The target was an inclusion body protein from Hydrogenophaga taeniospiralis: MPFFIRGILMEPATGAACINLLAVIDTSHVKSAYPNPSQDDKHPTGIAPGAVFMICPGWRDDAPEQETDEPSVEIGHGSRVALRGVSITNNSDDAVIVYAVDTRNGEEAQASKRFKPVVITLEEAVQPDPDSTNGGIPPVHVETNFSSLNSRFIARASRVLNADFALYTLAEDGQSQQLFGYYCWKFRVRCEQL

The starting binder was a nanobody: QVQLVESGGGLVQAGGSLRLSCAASGSTISKYDMGWYRQAPGKQRDFLAVIETDGDADYADSVKGRFTISRDNAKNTAYLQMNSLKVEDTAVYYCAAQTWQRPNSVYWGQGTQVTVSS

Predicted complex (target, then binder):
């Protein structure tokens, strides 16, 4: 429970702010508990949220992590949300890519259109230098891709969203990663406006 | 990098109208969602309206029906038409530009004062 803040009022995000959500996925637990995942990215295998640790800068519930099957985020009207995912090993061993988020409260495709997948490339992203004598610094600069799922919330609502991710495992050669399967988990977003 | 300059603010009587403009330079606004915000003294900066690159617009409840956001990509300008102005609309009004590619980056104008007198 990295940022449980009991009894402290957190300032709400401004209307221009982007709320950054990071999902850290315990892929060893996911694979052990759900060893035969879907191989179809349109029909991922649902998992319990306890294997996904969501980090957010905003308000946190007072409840313990295990009591919150649907972690929640408070978002001001008009605010952006950016969801990113990473394995607990920082994608160095098992890797995850969160590739979709949608609402599960209907069959209509417009719910999934509210989260836009974005992949950017930084031509000179900072990475630790494997030849450094100082723990990876000064860095190397390497072309690196980053993904997120981005949305803007425009109405007072509380919504349960389903986030889909692909899990890749480190191959026996220790140098490549191969698809293990597709999973999803649920989380709740609250959009509050006065 | 885009730079934004607001204009069209001023003094107006309650019930009146103003049109704010947000002129952009350094980049085309066709790549940005354009937004309007306001800040009264001692208050946080409040969201008012946003217009996406495809022209889809959204409004805060407090201004819905009175304010209209628009964009003219050919003129590289966004607008806020404000009707039925009230004394509580008195604030500094800011234009903002955002992209889906960089959700943590917001480009702000310097602001224009709107004062609504009774």
């Amino acid at each position: 429970m990295p940022f449980f803040i009991r009894g402290i009022l957190m300032e709400p995000a401004t209307g221009a702010a982007c709320i950054n959500l990071l999902a850290v996925i315990d892929t060893s637990h996911v694979k052990s508990a759900y060893p035969n995942p879907s191989q179809d990215d349109k029909h991922p295998t649902g998992i319990a949220p306890g294997a996904v640790f969501m980090i957010c800068p905003g308000w946190r519930d007072d409840a313990p992590e295990q009591e919150t099957d649907e972690p929640s985020v408070e978002i001001g009207h008009g605010s952006r949300v950016a969801l990113r995912g990473v394995s607990i090993t920082n994608n160095s061993d098992d890797a995850v890519i969160v590739y979709a988020v949608d609402t599960r409260n209907g069959e209509e495709a417009q719910a999934s259109k509210r989260f836009k997948p974005v992949v950017i490339t930084l031509e000179e992203a900072v990475q630790p230098d494997p030849d450094s004598t100082n723990g990876g610094i000064p860095p190397v600069h390497v072309e690196t891709n980053f993904s997120s799922l981005n949305s803007r919330f425009i109405a007072r609502a509380s919504r349960v969203l389903n986030a889909d991710f692909a899990l890749y495992t480190l191959a026996e050669d220790g140098q490549s990663q191969q698809l293990f399967g597709y999973y999803c988990w649920k989380f709740r977003v609250r959009c509050e406006q006065l | 990098q885009v730079q934004l300059v607001e204009s069209g603010g001023g003094l107006v009587q309650a019930g009146g109208s103003l049109r704010l403009s947000c002129a952009a330079s350094g980049s085309t606004i066709s790549k940005y969602d354009m937004g309007w915000y306001r800040q009264a003294p001692g208050k946080q900066r409040d969201f008012l309206a946003v217009i996406e690159t495809d022209g889809d617009a959204d409004y805060a409840d407090s201004v819905k029906g009175r304010f209209t956001i628009s964009r003219d990509n050919a003129k590289n300008t966004a607008y806020l038409q404000m009707n039925s102005l009230k004394v509580e609309d008195t604030a500094v009004y800011y234009c903002a530009a955002q992209t889906w590619q960089r959700p943590n980056s917001v480009y702000w104008g310097q602001g224009t004062q709107v004062t609504v007198s009774s």

Residues are numbered sequentially along each chain, without an antibody numbering scheme. All structures and binding effects described here were computed, and none was measured.

The site combined strands and loops of the target. From the nanobody's CDR3, Trp100 lay against target Arg80, Lys116, Asn150 and Ser151, while Pro103 and Asn104 met target Cys18. Binder Asp33 formed a salt bridge with target Arg80, as did binder Glu52 and Asp58 with target Arg152. Framework aromatics covered the target's Gly15, Ala16, His77 and Gly78. Each mutant was built on and compared with the best binder so far, called the template.

The first mutant changed glutamine 98 to glutamate, in CDR3, and came out ahead in the prediction. Glutamine had hydrogen-bonded to the backbone of target Ala16. Glutamate, similar in size but charged, formed salt bridges with target Arg80 and Arg152, which probably explained the gain. Binder Glu52 meanwhile left Arg152 and, along with Asp58, paired with target Lys113. This mutant became the template.

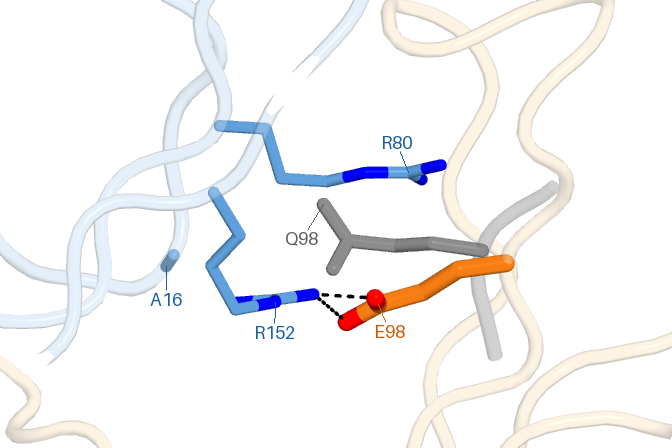
Glutamine 98 to glutamate beside target Ala16, Arg80 and Arg152, with the old side chain gray, the new one orange and target residues blue. The close-ups each come from a single predicted structure, whose polar contacts are dashed; a bond that most other predictions lack is treated as absent in the text.

Threonine 99 to aspartate, tryptophan 100 to phenylalanine and asparagine 104 to aspartate together were expected to give a stronger binder, and all were kept. The smaller ring still lay against target Lys116 and Asn150 but exchanged Ser151 for Val118. Asp104 preserved the contacts with target Cys18 and Asn20, while position 99 lost its backbone hydrogen bond to target Arg80. Added negative charge may have suited this basic surface, but no mutation could be credited alone.

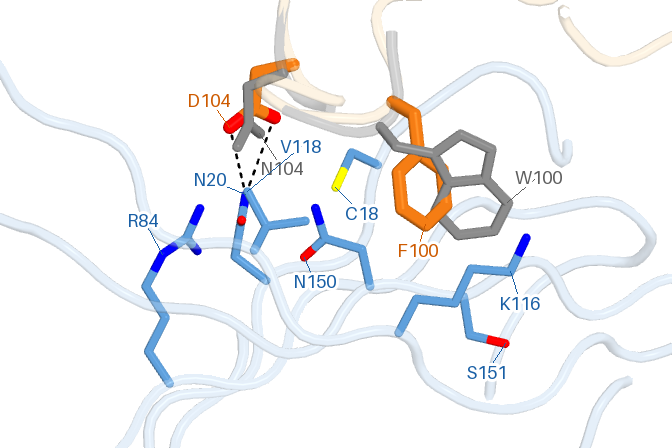
Tryptophan 100 to phenylalanine and asparagine 104 to aspartate, with target Cys18, Asn20, Lys116, Val118 and Asn150.

A mutant combining valine 50 to arginine, aspartate 58 to serine and glutamate 98 to aspartate fell far behind in the prediction. It could not be placed reliably on the target. In the template, Val50 and Glu98 had met target Arg152, and Asp58 had paired with target Lys113. Adding a positive charge and removing a negative one plausibly disturbed this arrangement.

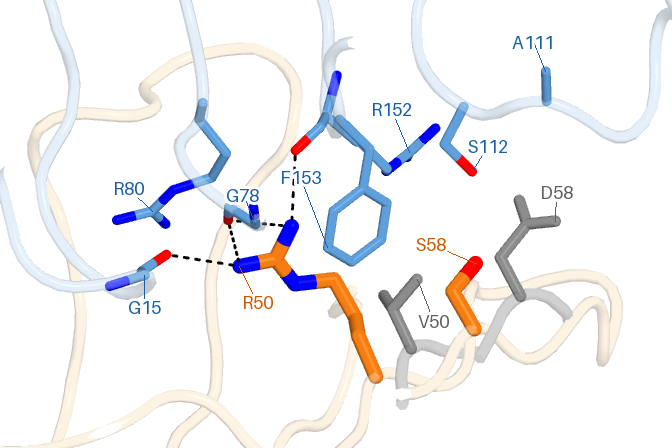
Valine 50 to arginine and aspartate 58 to serine, with target Gly78, Arg80 and Arg152.

With glutamate 52 to glutamine, aspartate 58 to methionine and proline 103 to leucine, a weaker binder was expected. The pose shifted, and Leu103 added target Ala82 and Asn150 to the proline's contacts. Met58 rested on target Arg152 and Ile154 but could not keep the salt bridge to Lys113, a loss that may have outweighed the extra packing.

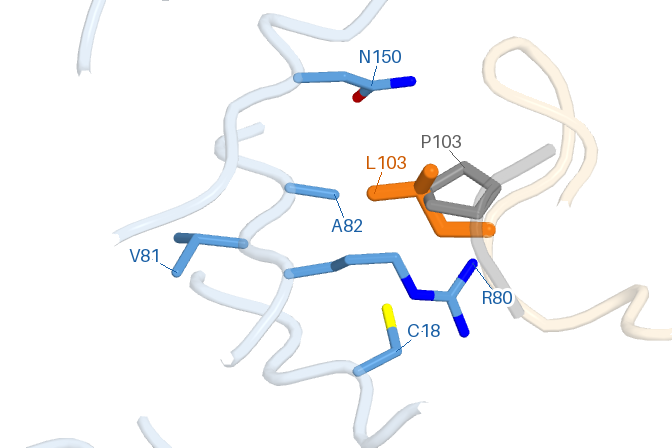
Proline 103 to leucine, with target Cys18, Arg80, Ala82 and Asn150.

Changing aspartate 56 to tryptophan, phenylalanine 100 to aspartate and proline 103 to valine put the mutant behind in the prediction. The binder shifted, bringing Trp56 against target Arg114, while Val103 traded target Cys18 for Ala82 and Asn150. Asp100 gained a salt bridge to target Lys116, perhaps poor compensation for the ring's lost packing.

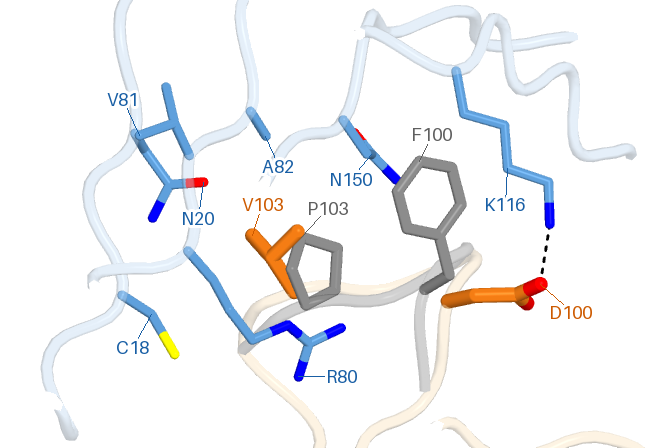
Proline 103 to valine and phenylalanine 100 to aspartate, with target Cys18, Arg80, Ala82, Lys116 and Asn150.

The single mutation of glutamate 52 to tyrosine, in CDR2, was predicted to strengthen binding and entered the template. Glutamate had by then only grazed target Lys113 and Lys116, and tyrosine made equally faint contact with target Arg152 and Ile154. These contacts did not explain the gain.

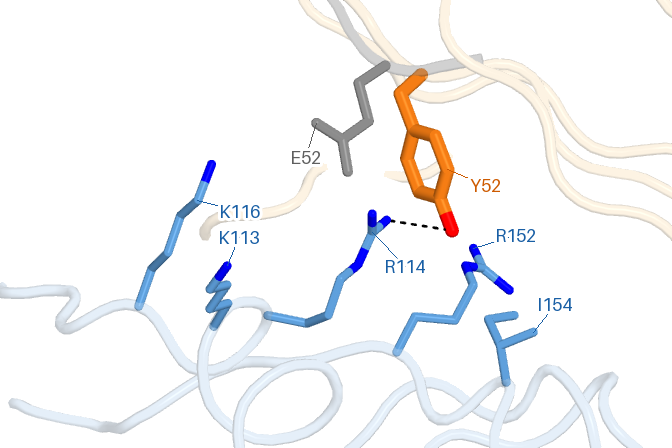
Glutamate 52 to tyrosine, with target Lys113, Lys116, Arg152 and Ile154.

Glutamate 98 to aspartate, aspartate 99 to asparagine and arginine 102 to leucine yielded a much weaker predicted binder, for which no dependable pose emerged. Of the replaced residues, only Glu98 had been firmly engaged, with target Arg80 and Arg152. Its shortening was therefore a reasonable suspect, though an unproven one.

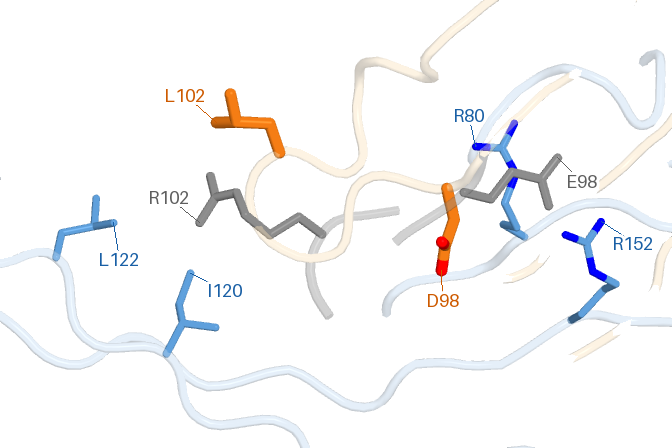
Glutamate 98 to aspartate and arginine 102 to leucine, overlaid on the template's pose, with target Arg80, Ile120, Leu122 and Arg152.

On its own, glutamine 101 to phenylalanine came out far behind in the prediction. The ring touched target Val118 as glutamine had, but the binder's Pro103 lost its packing against target Arg80, its Asp104 against Cys18 and its Arg45 against Ala16. Although binder Tyr37 gained target Gly15, the bulky ring seemed to unsettle the wider interface.

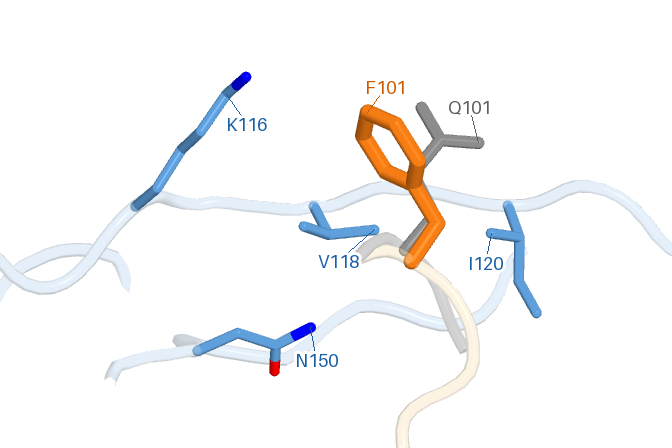
Glutamine 101 to phenylalanine, with target Lys116, Val118 and Ile120.

At the same position, glutamine 101 to lysine left the prediction essentially level, and the template was retained. Lysine lay along target Val118 and also reached Ile120. A flexible chain with a polar tip was apparently easier to accommodate here than a rigid ring.

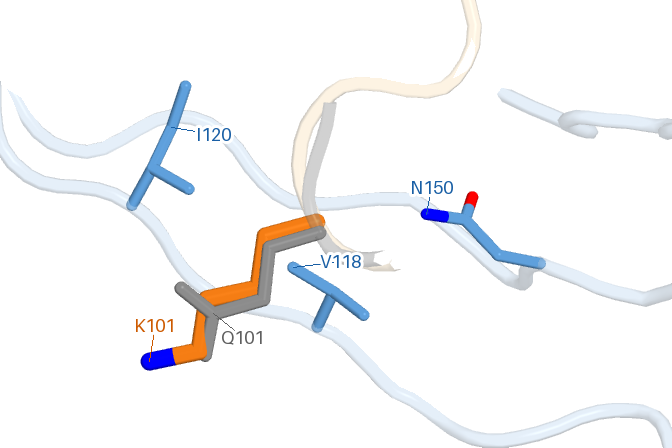
Glutamine 101 to lysine, with target Val118, Ile120 and Asn150.

The mutant carrying phenylalanine 100 to isoleucine was expected to be a weaker binder. The backbone hydrogen bond to target Asn150 survived, but packing against target Lys116, Val118 and Asn150 disappeared, amid mixed gains and losses elsewhere. Hydrophobicity alone seemed insufficient without the reach and flat face of a ring.

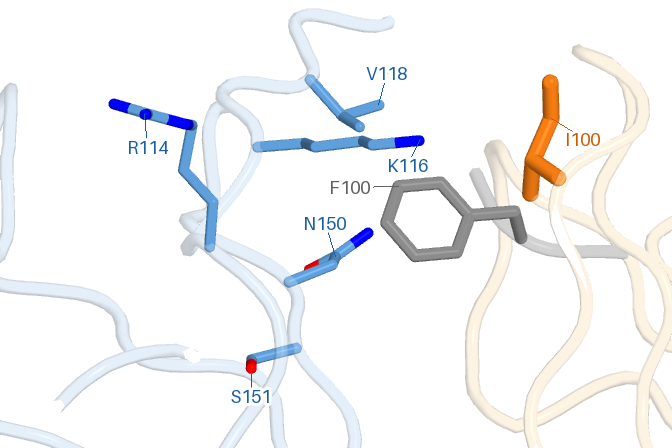
Phenylalanine 100 to isoleucine, with target Lys116, Val118 and Asn150.

Valine 50 to alanine, phenylalanine 100 to tyrosine and proline 103 to alanine together landed far behind in the prediction. In a shifted pose, Ala50 scarcely reached target Arg152, Tyr100 packed only against target Val118, and Ala103 only against target Cys18. The backbone hydrogen bonds from positions 100 and 103 persisted, suggesting that the cost lay in side-chain packing.

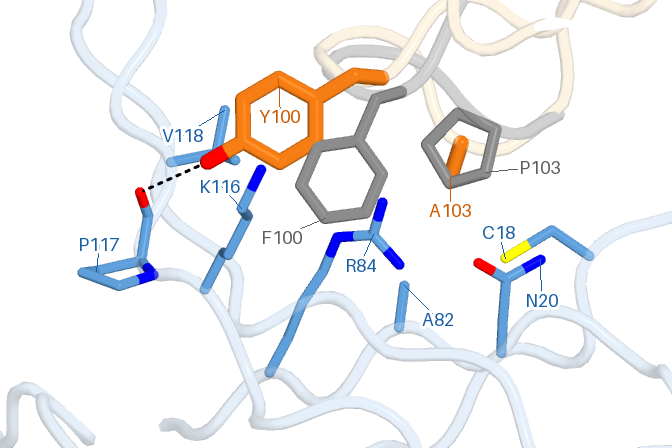
Phenylalanine 100 to tyrosine and proline 103 to alanine, with target Cys18, Lys116 and Val118.

For valine 50 to methionine, tyrosine 59 to serine and phenylalanine 100 to histidine, the expectation was a much weaker binder. No trustworthy pose was found, so the new contacts were unknown. Tyr59 had only brushed target His77, which made the changes to the better-packed Val50 and Phe100 likelier causes.

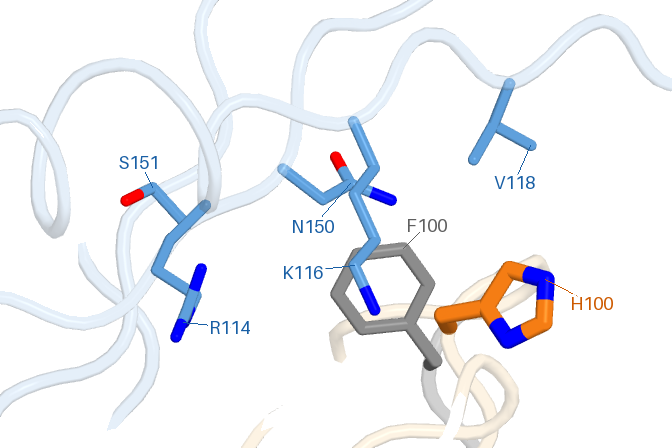
Phenylalanine 100 to histidine, with target Lys116, Val118 and Asn150.

Another mutant joined valine 50 to alanine, glutamine 101 to serine and aspartate 104 to tyrosine, and it trailed far behind in the prediction, without a credible pose. Two side chains that had rested on target Arg152 and Val118 were shortened, while a large ring replaced the hydrogen-bond partner of target Asn20. Any of these could have contributed.

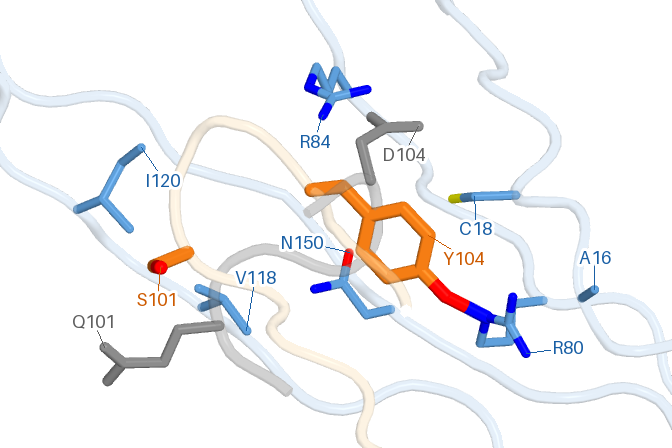
Aspartate 104 to tyrosine and glutamine 101 to serine, with target Cys18, Arg80, Val118 and Ile120.

The combination of glutamate 98 to aspartate, aspartate 99 to asparagine and valine 106 to aspartate was expected to bind much more weakly. Salt bridges were plentiful: Asp98 paired with target Arg80 and Arg152, Asp106 with target Arg80, and binder Asp54 and Asp56 with target Arg114. However, binder Pro103 and Asp104 lost their hydrogen bonds to target Arg80 and Asn20, and Phe100 its packing against target Asn150. Extra charge pairs apparently could not replace a well-seated CDR3.

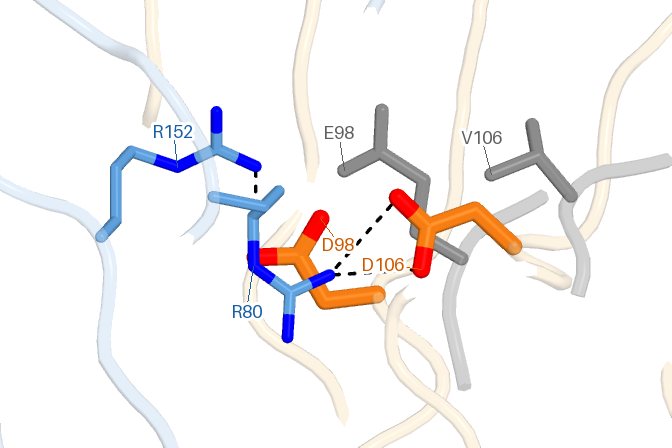
Glutamate 98 to aspartate and valine 106 to aspartate, with target Arg80 and Arg152.

Glutamine 101 to lysine, proline 103 to isoleucine and valine 106 to arginine came out ahead in the prediction and were carried forward. Proline had touched target Cys18 and Arg80, whereas isoleucine spread across both strands, from Cys18 to Asn20 and from Arg80 to Ala82. Arg106 hydrogen-bonded to the backbone of target Ala16, despite the nearby like charge of Arg80. Lys101 again reached target Ile120 but had been neutral alone, so the gain probably involved one or both of the other mutations.

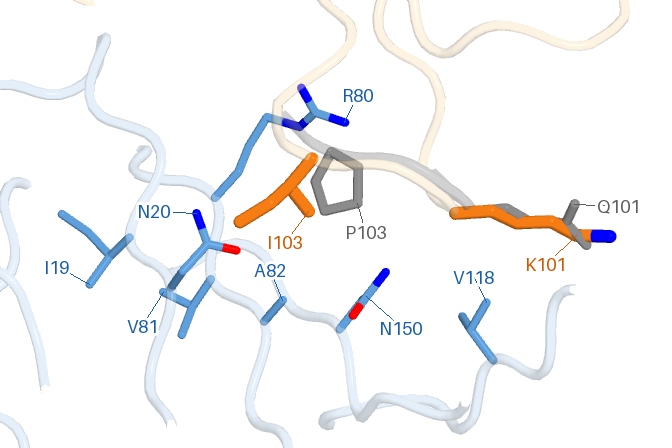
Proline 103 to isoleucine and glutamine 101 to lysine, with target Ile19, Asn20, Arg80, Val81, Ala82 and Val118.

With aspartate 58 to serine, aspartate 99 to asparagine and arginine 102 to lysine, the mutant dropped far behind in the prediction. Asn99 kept the template's backbone hydrogen bond to target Arg80, and position 102 remained peripheral. Ser58 still touched target Ile154, but the salt bridge to Lys113 was gone. That loss, with the reduced negative charge, offered the likeliest explanation.

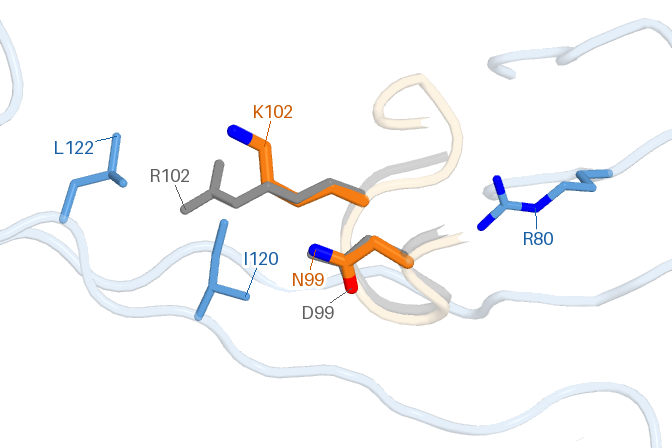
Arginine 102 to lysine and aspartate 99 to asparagine, with target Arg80, Ile120 and Leu122.

The best design overall carried Tyr52, Glu98, Asp99, Phe100, Lys101, Ile103, Asp104 and Arg106. It stood far ahead of the starting nanobody in the prediction, although its interface was modelled with only moderate confidence.

Its sequence was: QVQLVESGGGLVQAGGSLRLSCAASGSTISKYDMGWYRQAPGKQRDFLAVIYTDGDADYADSVKGRFTISRDNAKNTAYLQMNSLKVEDTAVYYCAAEDFKRIDSRYWGQGTQVTVSS

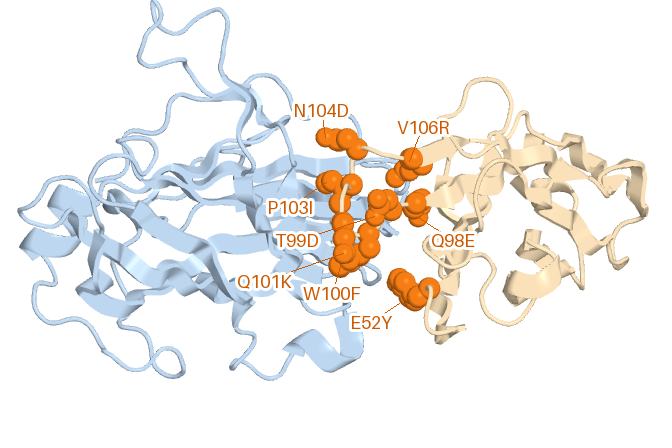
The whole final complex, with the target pale blue, the binder pale orange and side chains that differ from the start as orange spheres.

Against this target, the predictions favored acidic side chains facing particular basic residues: binder Glu98 at target Arg80 and Arg152, and Asp58 at target Lys113. In the final model, binder Asp56 also paired with Lys113, and Asp61 with target Arg156. For packing, the predictions favored phenylalanine at 100 over target Lys116, Val118 and Asn150, with valine at 50 and tyrosine at 52 near target Arg152. Isoleucine at 103 covered two target strands, though it was never tested alone, and a small polar residue at 104 maintained the hydrogen bond to target Asn20.

Position 101 accepted glutamine or lysine, but the predictions disfavored phenylalanine there, as they did isoleucine at 100. Every mutant that replaced binder Val50 or Asp58, shortened Glu98 or neutralized Asp99 also fell behind, always in company with other mutations. Additional salt bridges appeared to be worth little when they came at the expense of CDR3's packing and hydrogen bonds.